The target is a transcriptional regulator of the ArsR family from Salisediminibacterium, and this is its sequence, which may be one domain of the protein: MKQTLSILNQKESRSLLANVRDQHAGLRNAADTAAVYKALGDPVRLEILGMLVERRCCKCELVDALDGAASTITHHLSILEKAGLIASSKDGKYTLFHLHADKEKVKQWLRGWM
The binder is an antibody Fv, a heavy-chain and a light-chain variable domain, and it starts out as: VH: QVQLVQSGAEVKKPGASVKVSCRASGYSFTKYEIHWVRQAPGQGLEWMGWSLALFGSTNYTQKFQGRVTLTTDTSINTAYMELSRLRPDDTAVYYCARRKGPSVSENYFDPWGQGTLVTVSS VL: QSVLTQPPSASGSPGQSVTISCTGTSNDFGDDYYVSWYQHHPGKAPKLMIYEDSKRPSGVPDRFSGSKSGNTASLTVSGLQAEDEADYYCNSEISIRIWVFGGGTKLTVL

Predicted structure:
């Protein structure tokens, strides 16, 4: 004897989504949350964040450490900045990058799930 | 279109607390810092602190640590500044302001809220 | 005590130029930090006039200019008009995630 599945209608499905949005703060602004996860989904950007956990860095220091082209590092920094993970400040002729996100949250993300 | 609208004026007695609201519209509230600045009568602008909803982070000047609490409610795009143990010299207009962005080229305050007068007297 | 020092007042006649200074206590202020300038009319919200030492946002007249040399930032208002009468504040992030305003300068148009 086959069990009939209880399938939500459109109104019930929309109510479920509304309740899920209320339950989870990250889903109230899902585009911002998704941008953070996309920015974390790259090995070079994780290494950049790891360096910035330790200290603020100029682009030159990041380029030197990661042995990457300057334009490639600039692209990664732009992604991290647009996601709200890093910020920049001036120190003489240098632009210094630093964490904009909470340092302890970044450390947790860098631990991974392995 | 981008605007910050603050709660109305308040009159408080010494020792009480006040909670000023700052409702944002026209931009992605969670990604940008909300700063709080006050001006006491006859005085200049005094920076108090900031909050960032995306990561639940805050910072304040040492002067206000222990008395100021900065919170946000992302369901209504609103930042709050609560100041406790009020003294008569906390009488001031309190402003909220958005920091334009995290980059060095966006490190300025625009827009500002209209200001909230808090009067502390017996 | 403010880390950024401004003269408490400045004045000029209509059509003249006035320069308002903002001096940091650190020898490296001019090289280390960008300065923003705000105009504040009583009863209104402050308005951004200059950012990144010398850049004007859209809608600010070009008679407002900013510069920085050594440990001193400057706001110059040329072709003074009556509506320029206001308080002017410099502002900078002088350590990571900490901002400070200068003490303010009351500009009077005579």
């Amino acid at each position: 004897m086959k069990q009939t599945l209880s399938i939500l209608n459109q109104k019930e499905s929309r109510s479920l989504l509304a309740n899920v949005r209320d339950q989870h703060a990250g889903l109230r602004n899902a585009a911002d949350t998704a941008a953070v996860y996309k920015a974390l989904g790259d090995p070079v950007r994780l290494e950049i964040l790891g360096m910035l956990v330790e200290r603020r860095c100029c682009k030159c220091e990041l380029v030197d450490a990661l042995d990457g082209a300057a334009s490639t590092i600039t692209h990664h920094l732009s992604i991290l900045e647009k996601a709200g993970l890093i910020a920049s400040s001036k120190d003489g002729k240098y632009t210094l990058f630093h964490l904009h996100a909470d340092k302890e949250k970044v450390k947790q993300w860098l631990r991974g799930w392995m | 279109q981008v605007q910050l609208v603050q709660s109305g004026a308040e009159v408080k007695k010494p020792g009480a607390s006040v909670k000023v609201s700052c409702r944002a519209s026209g931009y992605s509230f969670t990604k940008y810092e909300i700063h709080w600045v006050r001006q006491a009568p006859g005085q200049g602008l005094e920076w108090m602190g900031w909050s960032l909803a995306l990561f639940g982070s805050t910072n304040y000047t040492q002067k206000f640590q222990g008395r100021v609490t900065l919170t946000t409610d992302t369901s209504i795009n609103t930042a709050y500044m609560e100041l406790s143990r009020l003294r008569p010299d906390d009488t001031a207009v309190y402003y909220c302001a958005r920091r334009k962005g995290p980059s060095v080229s966006e490190n300025y305050f625009d827009p500002w809220g209209q200001g909230t007068l808090v009067t502390v007297s017996s | 005590q403010s880390v950024l020092t401004q003269p408490p007042s400045a004045s000029g006649s209509p059509g003249q130029s006035v320069t308002i200074s903002c001096t940091g206590t650190s020898n490296d202020f001019g090289d280390d930090y960008y300065v923003s300038w705000y105009q504040h009319h009583p009863g209104k919200a402050p308005k951004l006039m200059i950012y990144e030492d010398s850049k004007r946002p859209s809608g600010v007249p070009d008679r407002f200019s900013g510069s920085k040399s050594g440990n001193t930032a400057s706001l110059t208002v040329s072709g003074l008009q009556a509506e320029d009468e206001a308080d002017y504040y410099c502002n900078s992030e002088i350590s990571i995630r900490i901002w400070v305003f200068g003490g303010g300068t009351k500009l009077t148009v005579l």

Every structure here is computed, and every effect is read from how a structure prediction model scores the interface; nothing is measured. Residues are numbered sequentially along each chain shown.

Where does the antibody sit? The modelled site joins helix residues such as Arg28, Asp32, Val36, Glu81 and Lys82 to a strand region running from Ile86 to His98, with loop residues Gly84, Leu85, Gly92, His100 and Ala101 between. It is a mixed surface: greasy in places, charged in others, with much exposed backbone. Heavy-chain Phe55 lies against the greasy part, near Val36, Leu85, Ala101 and Trp109. Heavy-chain Pro102 and Val104 run beside the target's Ala87 and Ser88. Light-chain Asp31, Asp32 and Tyr34 sit by Lys90 and Asp91, and light-chain Ile96 lies against Arg56 and His98. This starting antibody is the first reference.

Would heavy-chain Phe55→Leu/Ser57→Thr hurt how this binder sticks to the target? Phe55 covers Val36, Gly84, Leu85, Ala101 and Trp109, and its backbone hydrogen-bonds to Lys105; Ser57 has no steady partner. Yes, the pair is predicted to hurt, so the reference stays. The model cannot place either new side chain with confidence, so the contacts do not explain the loss.

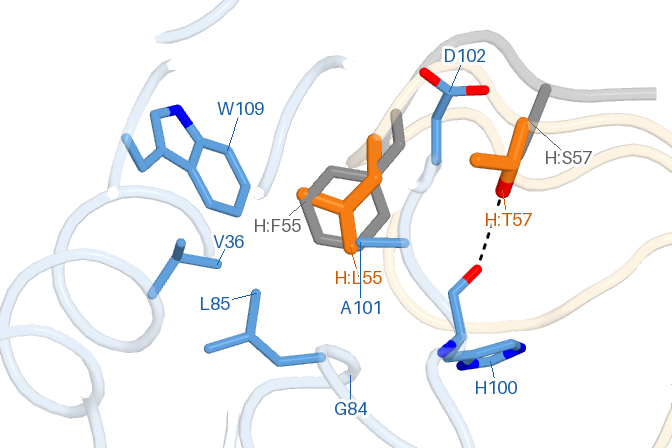
Heavy-chain Phe55→Leu/Ser57→Thr, old side chains gray, new ones orange, and target residues Val36, Gly84, Leu85, His100, Ala101, Asp102 and Trp109 blue. In every panel, a dashed line is a polar contact in that particular model; only those that persist from model to model count as bonds in the text.

If the binder carried heavy-chain Glu33→Tyr/Val104→Ile, would its binding to the target get stronger? Glu33 hydrogen-bonds to His100. Val104 lies along Ser88, Ser89 and Lys90, with a backbone hydrogen bond to Ser88. No, the prediction is that it would weaken instead, and the reference is kept. Neither new residue is placed reliably. One inference is that Tyr33 gives up the negative charge facing His100, but the two substitutions are not separated.

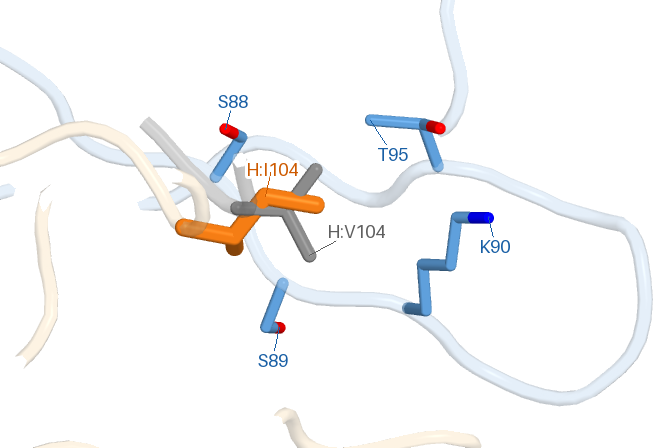
Heavy-chain Val104→Ile near target residues Ser88, Ser89, Lys90 and Thr95.

Is the heavy-chain Glu33→Asp/Leu52→Tyr, light-chain Asp32→Gln variant a stronger or weaker binder than the reference? Glu33 bonds to His100, Leu52 rests on the same histidine, and light-chain Asp32 sits near the target's Asp91, negative beside negative. Stronger, by prediction, and this candidate becomes the new reference. Asp33 keeps the hydrogen bond to His100, Tyr52 adds one to the backbone of Gly84, and Gln32 now hydrogen-bonds to Asp91. A likely contribution is the removal of the like-charge clash at Asp91, though the three changes share the credit.

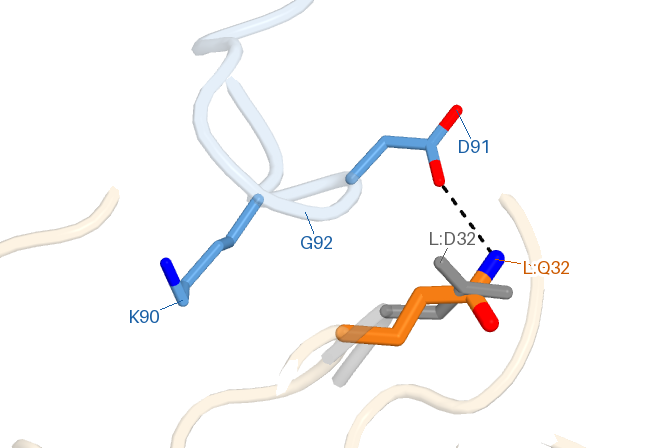
Light-chain Asp32→Gln beside target residues Lys90, Asp91 and Gly92.

Would the heavy-chain Lys31→Arg variant outcompete the reference for the target? Lys31 lies against Asp32 on the target, and its side chain hydrogen-bonds to the backbone of Lys82. Plausibly not; the two look evenly matched in the prediction, and the reference stays. Arg31 repeats both contacts, while light-chain Gln32 loses its hydrogen bond to Asp91. The likely reason is simple: one positive side chain replaces another.

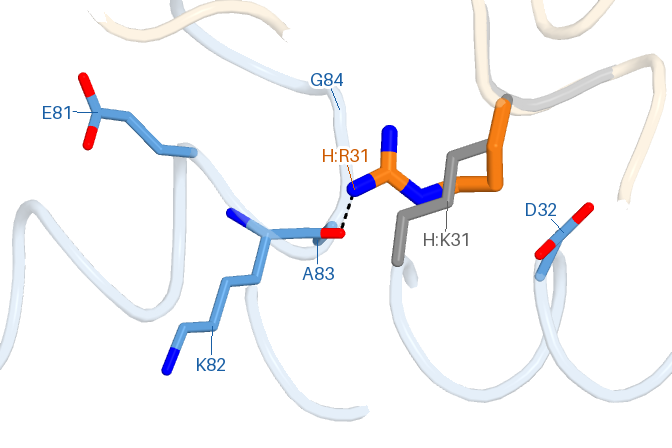
Heavy-chain Lys31→Arg near target residues Asp32, Glu81, Lys82, Ala83 and Gly84.

Rank heavy-chain Phe55→Leu/Ser103→Ile with light-chain Ile96→Val against the reference: which binds the target more strongly? Phe55 still fills the greasy area around Val36, Leu85, Ala101 and Trp109. Ser103 only grazes Glu81 and Ser88, and Ile96 lies on Arg56 and His98. The reference is predicted to bind far more strongly, and it is retained. None of the three new side chains has a dependable position. Two of them are smaller than what they replace, which may leave less greasy contact, but nothing here says which substitution does the damage.

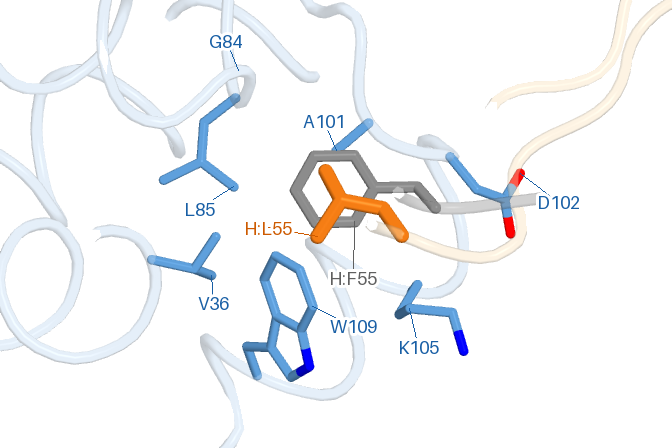
Heavy-chain Phe55→Leu near target residues Val36, Gly84, Leu85, Ala101, Asp102, Lys105 and Trp109.

Does the heavy-chain Tyr52→Leu, light-chain Gln32→Asp variant gain or lose affinity for the target compared with the reference? Tyr52 touches Gly84 and His100 and hydrogen-bonds to Gly84's backbone; Gln32 hydrogen-bonds to Asp91 and lies against Asp91 and Gly92. It is predicted to lose affinity, so the reference stands. Leu52 keeps only His100. Asp32 bonds to Gly92's backbone but again puts a negative charge by Asp91. The loss of a polar contact at one position and the return of like charges at the other both fit the result, and the pair cannot be split.

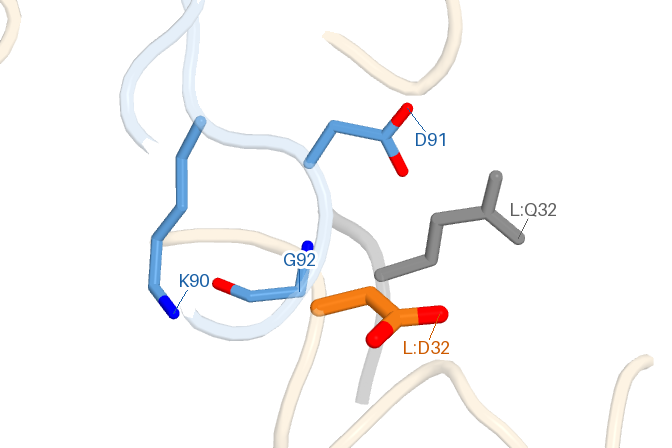
Light-chain Gln32→Asp beside target residues Lys90, Asp91 and Gly92.

Would light-chain Arg97→Pro hurt how this binder sticks to the target? Arg97 lies on His98, and its side chain hydrogen-bonds to the backbone of Leu99. No, it is actually predicted to help, and the candidate becomes the new reference. Pro97 itself has no steady contact. The gains appear nearby: light-chain Ile96 now also meets Ser89, and heavy-chain Val104 adds a backbone-to-backbone hydrogen bond with Ser88. Those gains may outweigh what the arginine gave, though why a proline brings them is not clear from the contacts.

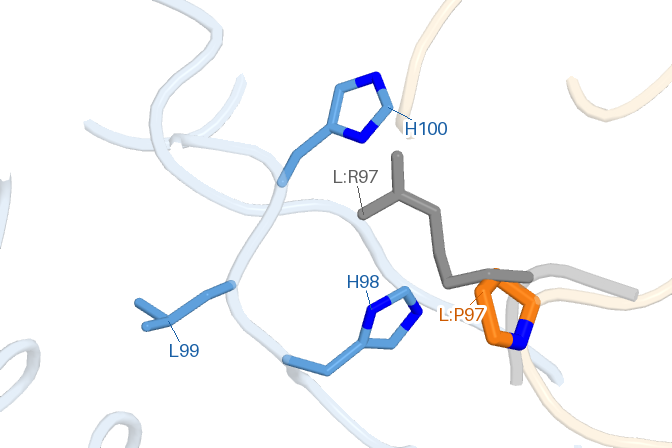
Light-chain Arg97→Pro near target residues His98, Leu99 and His100.

If the binder carried heavy-chain Lys31→Gly with light-chain Ile96→Leu, would its binding get stronger? In this reference Lys31 is only loosely near Asp32 and Lys82, while Ile96 touches Arg56, Ser89, Leu96 and His98 on the target. No, it is expected to weaken greatly, and the reference stays. Gly31 has no side chain to offer Asp32, and Leu96 on the light chain keeps just a marginal contact with Arg56. Leucine matches isoleucine in size but not in shape, so a poorer fit is a fair inference, with the glycine's share unknown.

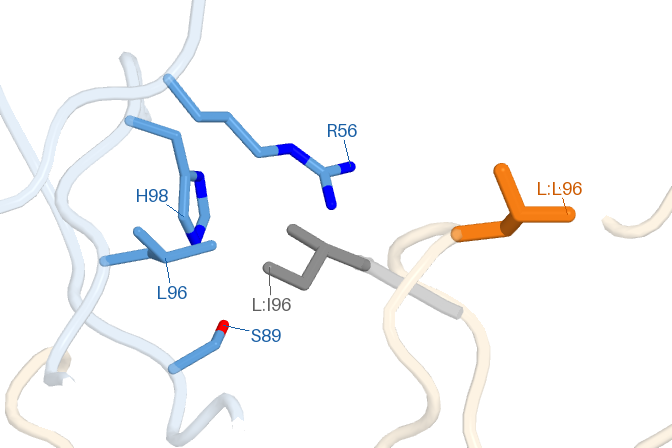
Light-chain Ile96→Leu near target residues Arg56, Ser89, Leu96 and His98.

Is the heavy-chain Phe55→Leu/Ser57→Thr variant, now built on this newer reference, a stronger or weaker binder than it? Phe55 touches Val36, Gly84, Leu85, Ala101 and Trp109; Ser57 touches Asp102. Stronger, the model predicts, and this candidate becomes the new reference. Leu55 keeps Val36, Leu85, Ala101 and the backbone hydrogen bond to Lys105. Thr57 hydrogen-bonds to the backbone of His100 and meets Ala101. Thr57's new contacts may repay the smaller side chain at 55, yet the same pair fails on the starting antibody, so its value seems to depend on the surrounding residues.

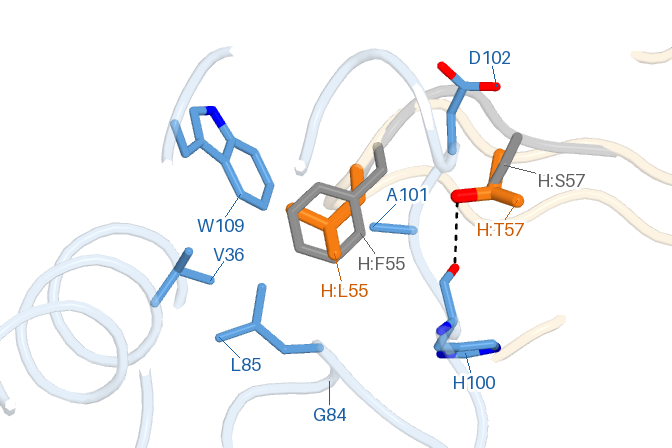
Heavy-chain Phe55→Leu/Ser57→Thr near target residues Val36, Gly84, Leu85, His100, Ala101, Asp102 and Trp109.

Would the heavy-chain Lys31→Arg/Pro102→Glu/Val104→Ala variant outcompete the reference? Lys31 is loosely near Asp32 and Lys82. Pro102 lies on Glu81 and Ala87 and shares a backbone-to-backbone hydrogen bond with Ser88. Val104 covers Ser88, Ser89, Lys90 and Thr95. Plausibly no; it is predicted to lose by a large margin, and the reference stays. The backbone bonds to Ser88 survive, but Ala104 no longer reaches Thr95, and Glu102 sits against Glu81. Like charges there are a probable cost, though the three effects are mixed.

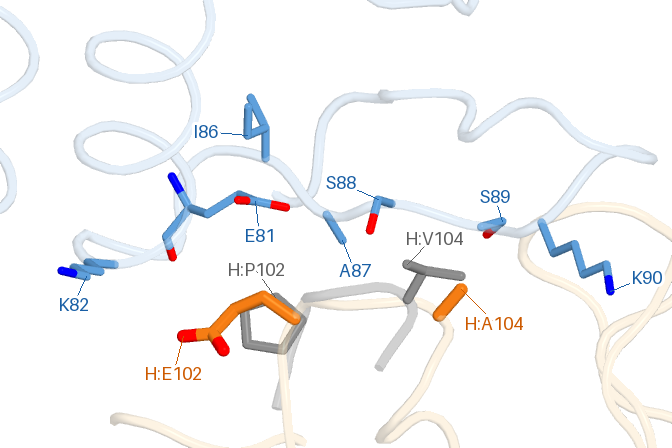
Heavy-chain Pro102→Glu/Val104→Ala near target residues Glu81, Lys82, Ile86, Ala87, Ser88, Ser89 and Lys90.

Rank light-chain Ile98→Lys against the reference: which binds more strongly? Ile98 has no steady contact with the target. Neither; the prediction treats them as equivalent, and the reference is unchanged. Lys98 finds no partner either, which probably explains why the added charge matters so little.

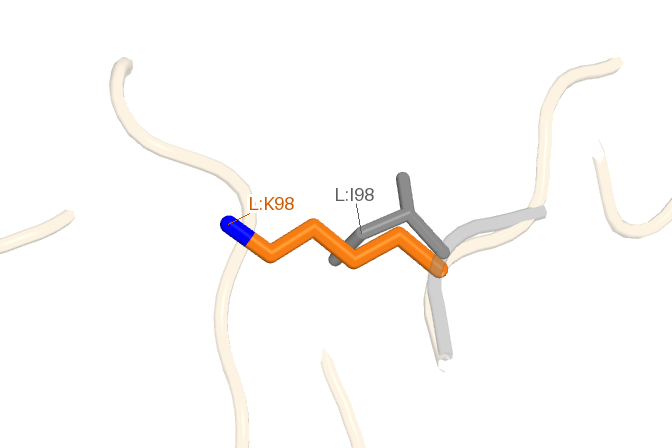
Light-chain Ile98→Lys, with no target residue close enough to be drawn.

Does the heavy-chain Lys31→Arg/Lys100→Gln/Tyr108→Trp variant gain or lose affinity compared with the reference? Lys31 is loosely near Asp32 and Lys82; Lys100 and Tyr108 have no steady target contact. Neither; predicted affinity is conserved, and the reference stays. Arg31 settles against Asp32 and bonds to Lys82's backbone, while Tyr52 loses its bond to Gly84's backbone. Those changes may offset each other, and the other two positions remain clear of the target.

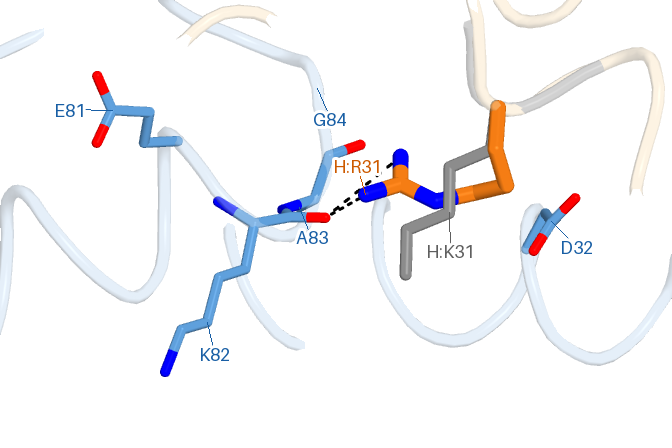
Heavy-chain Lys31→Arg near target residues Asp32, Glu81, Lys82, Ala83 and Gly84.

Would heavy-chain Pro102→Asp hurt how this binder sticks to the target? Pro102 lies on Glu81 and Ala87, with its backbone bonded to that of Ser88. Yes, it is predicted to hurt badly, and the reference is kept. Asp102 has no reliable placement. This substitution stands alone, so the loss belongs to it; a negative charge brought near Glu81 is the likely reason.

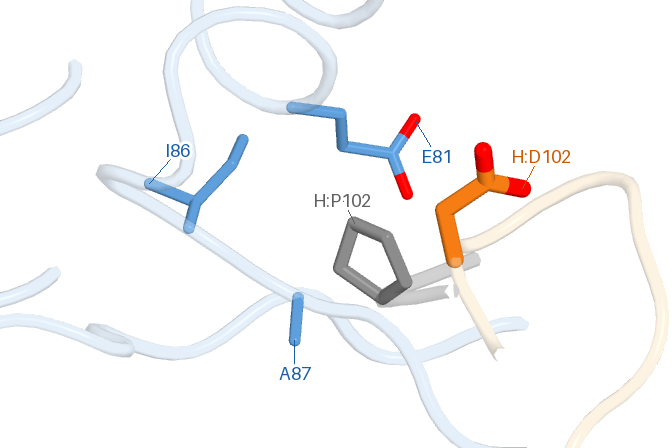
Heavy-chain Pro102→Asp near target residues Glu81, Ile86 and Ala87.

If the binder carried heavy-chain Lys31→Arg/Asn107→Asp, would its binding get stronger? Lys31 is loosely near Asp32 and Lys82, and Asn107 has no steady target contact. No, it is predicted to weaken greatly, and the reference stays. Arg31 even forms a salt bridge with Asp32, and Asp107 still touches nothing, so the contacts do not explain the drop. Because Lys31→Arg is neutral when tried alone, suspicion falls on Asp107, without proof.

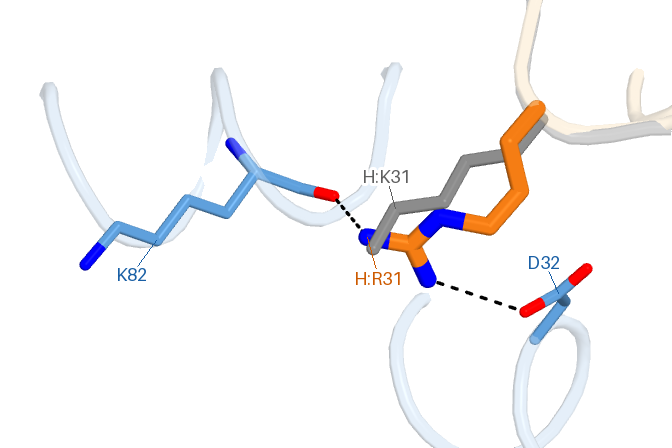
Heavy-chain Lys31→Arg near target residues Asp32 and Lys82.

The best design is therefore the reference set by the second try of Leu55 and Thr57. It is predicted to be far better than the starting antibody, with a moderately confident interface: VH: QVQLVQSGAEVKKPGASVKVSCRASGYSFTKYDIHWVRQAPGQGLEWMGWSYALLGTTNYTQKFQGRVTLTTDTSINTAYMELSRLRPDDTAVYYCARRKGPSVSENYFDPWGQGTLVTVSS VL: QSVLTQPPSASGSPGQSVTISCTGTSNDFGDQYYVSWYQHHPGKAPKLMIYEDSKRPSGVPDRFSGSKSGNTASLTVSGLQAEDEADYYCNSEISIPIWVFGGGTKLTVL

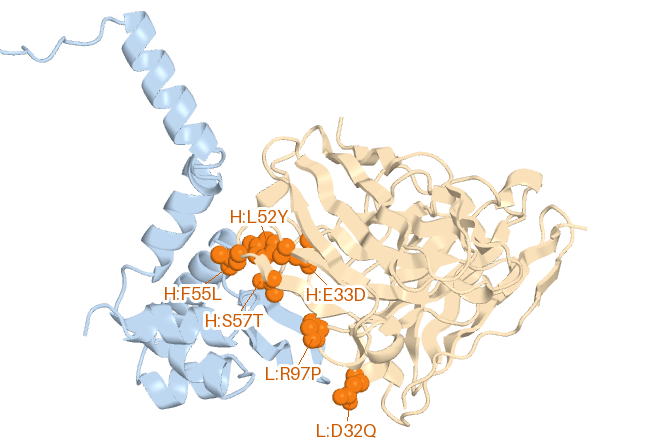
The whole final complex, target pale blue and binder pale orange, with side chains that differ from the start as orange spheres.

What, then, does this target want from a binder? On the heavy chain, the predictions favor an acid at 33 facing His100 and a tyrosine at 52 reaching Gly84 and His100, though neither is tested alone. Position 55 wants a greasy side chain against Val36, Leu85 and Ala101; leucine pays off only alongside Thr57 and only in the later background. Position 31 accepts lysine or arginine equally. Position 102 wants proline: aspartate alone is costly near Glu81, and glutamate appears in a losing group. Valine at 104 is the safe choice beside Ser88, since isoleucine and alanine appear only in losing combinations.

On the light chain, an uncharged glutamine at 32 looks better than aspartate beside Asp91, again judged from grouped changes. Isoleucine at 96 suits Arg56, Ser89 and His98, while valine and leucine occur only in losing sets. Proline at 97 is favored over arginine on its own evidence. Avoid new negative charge near Glu81 or Asp91, and be wary of it at heavy-chain 107. Positions that never reach the target, such as light-chain 98, offer little to gain.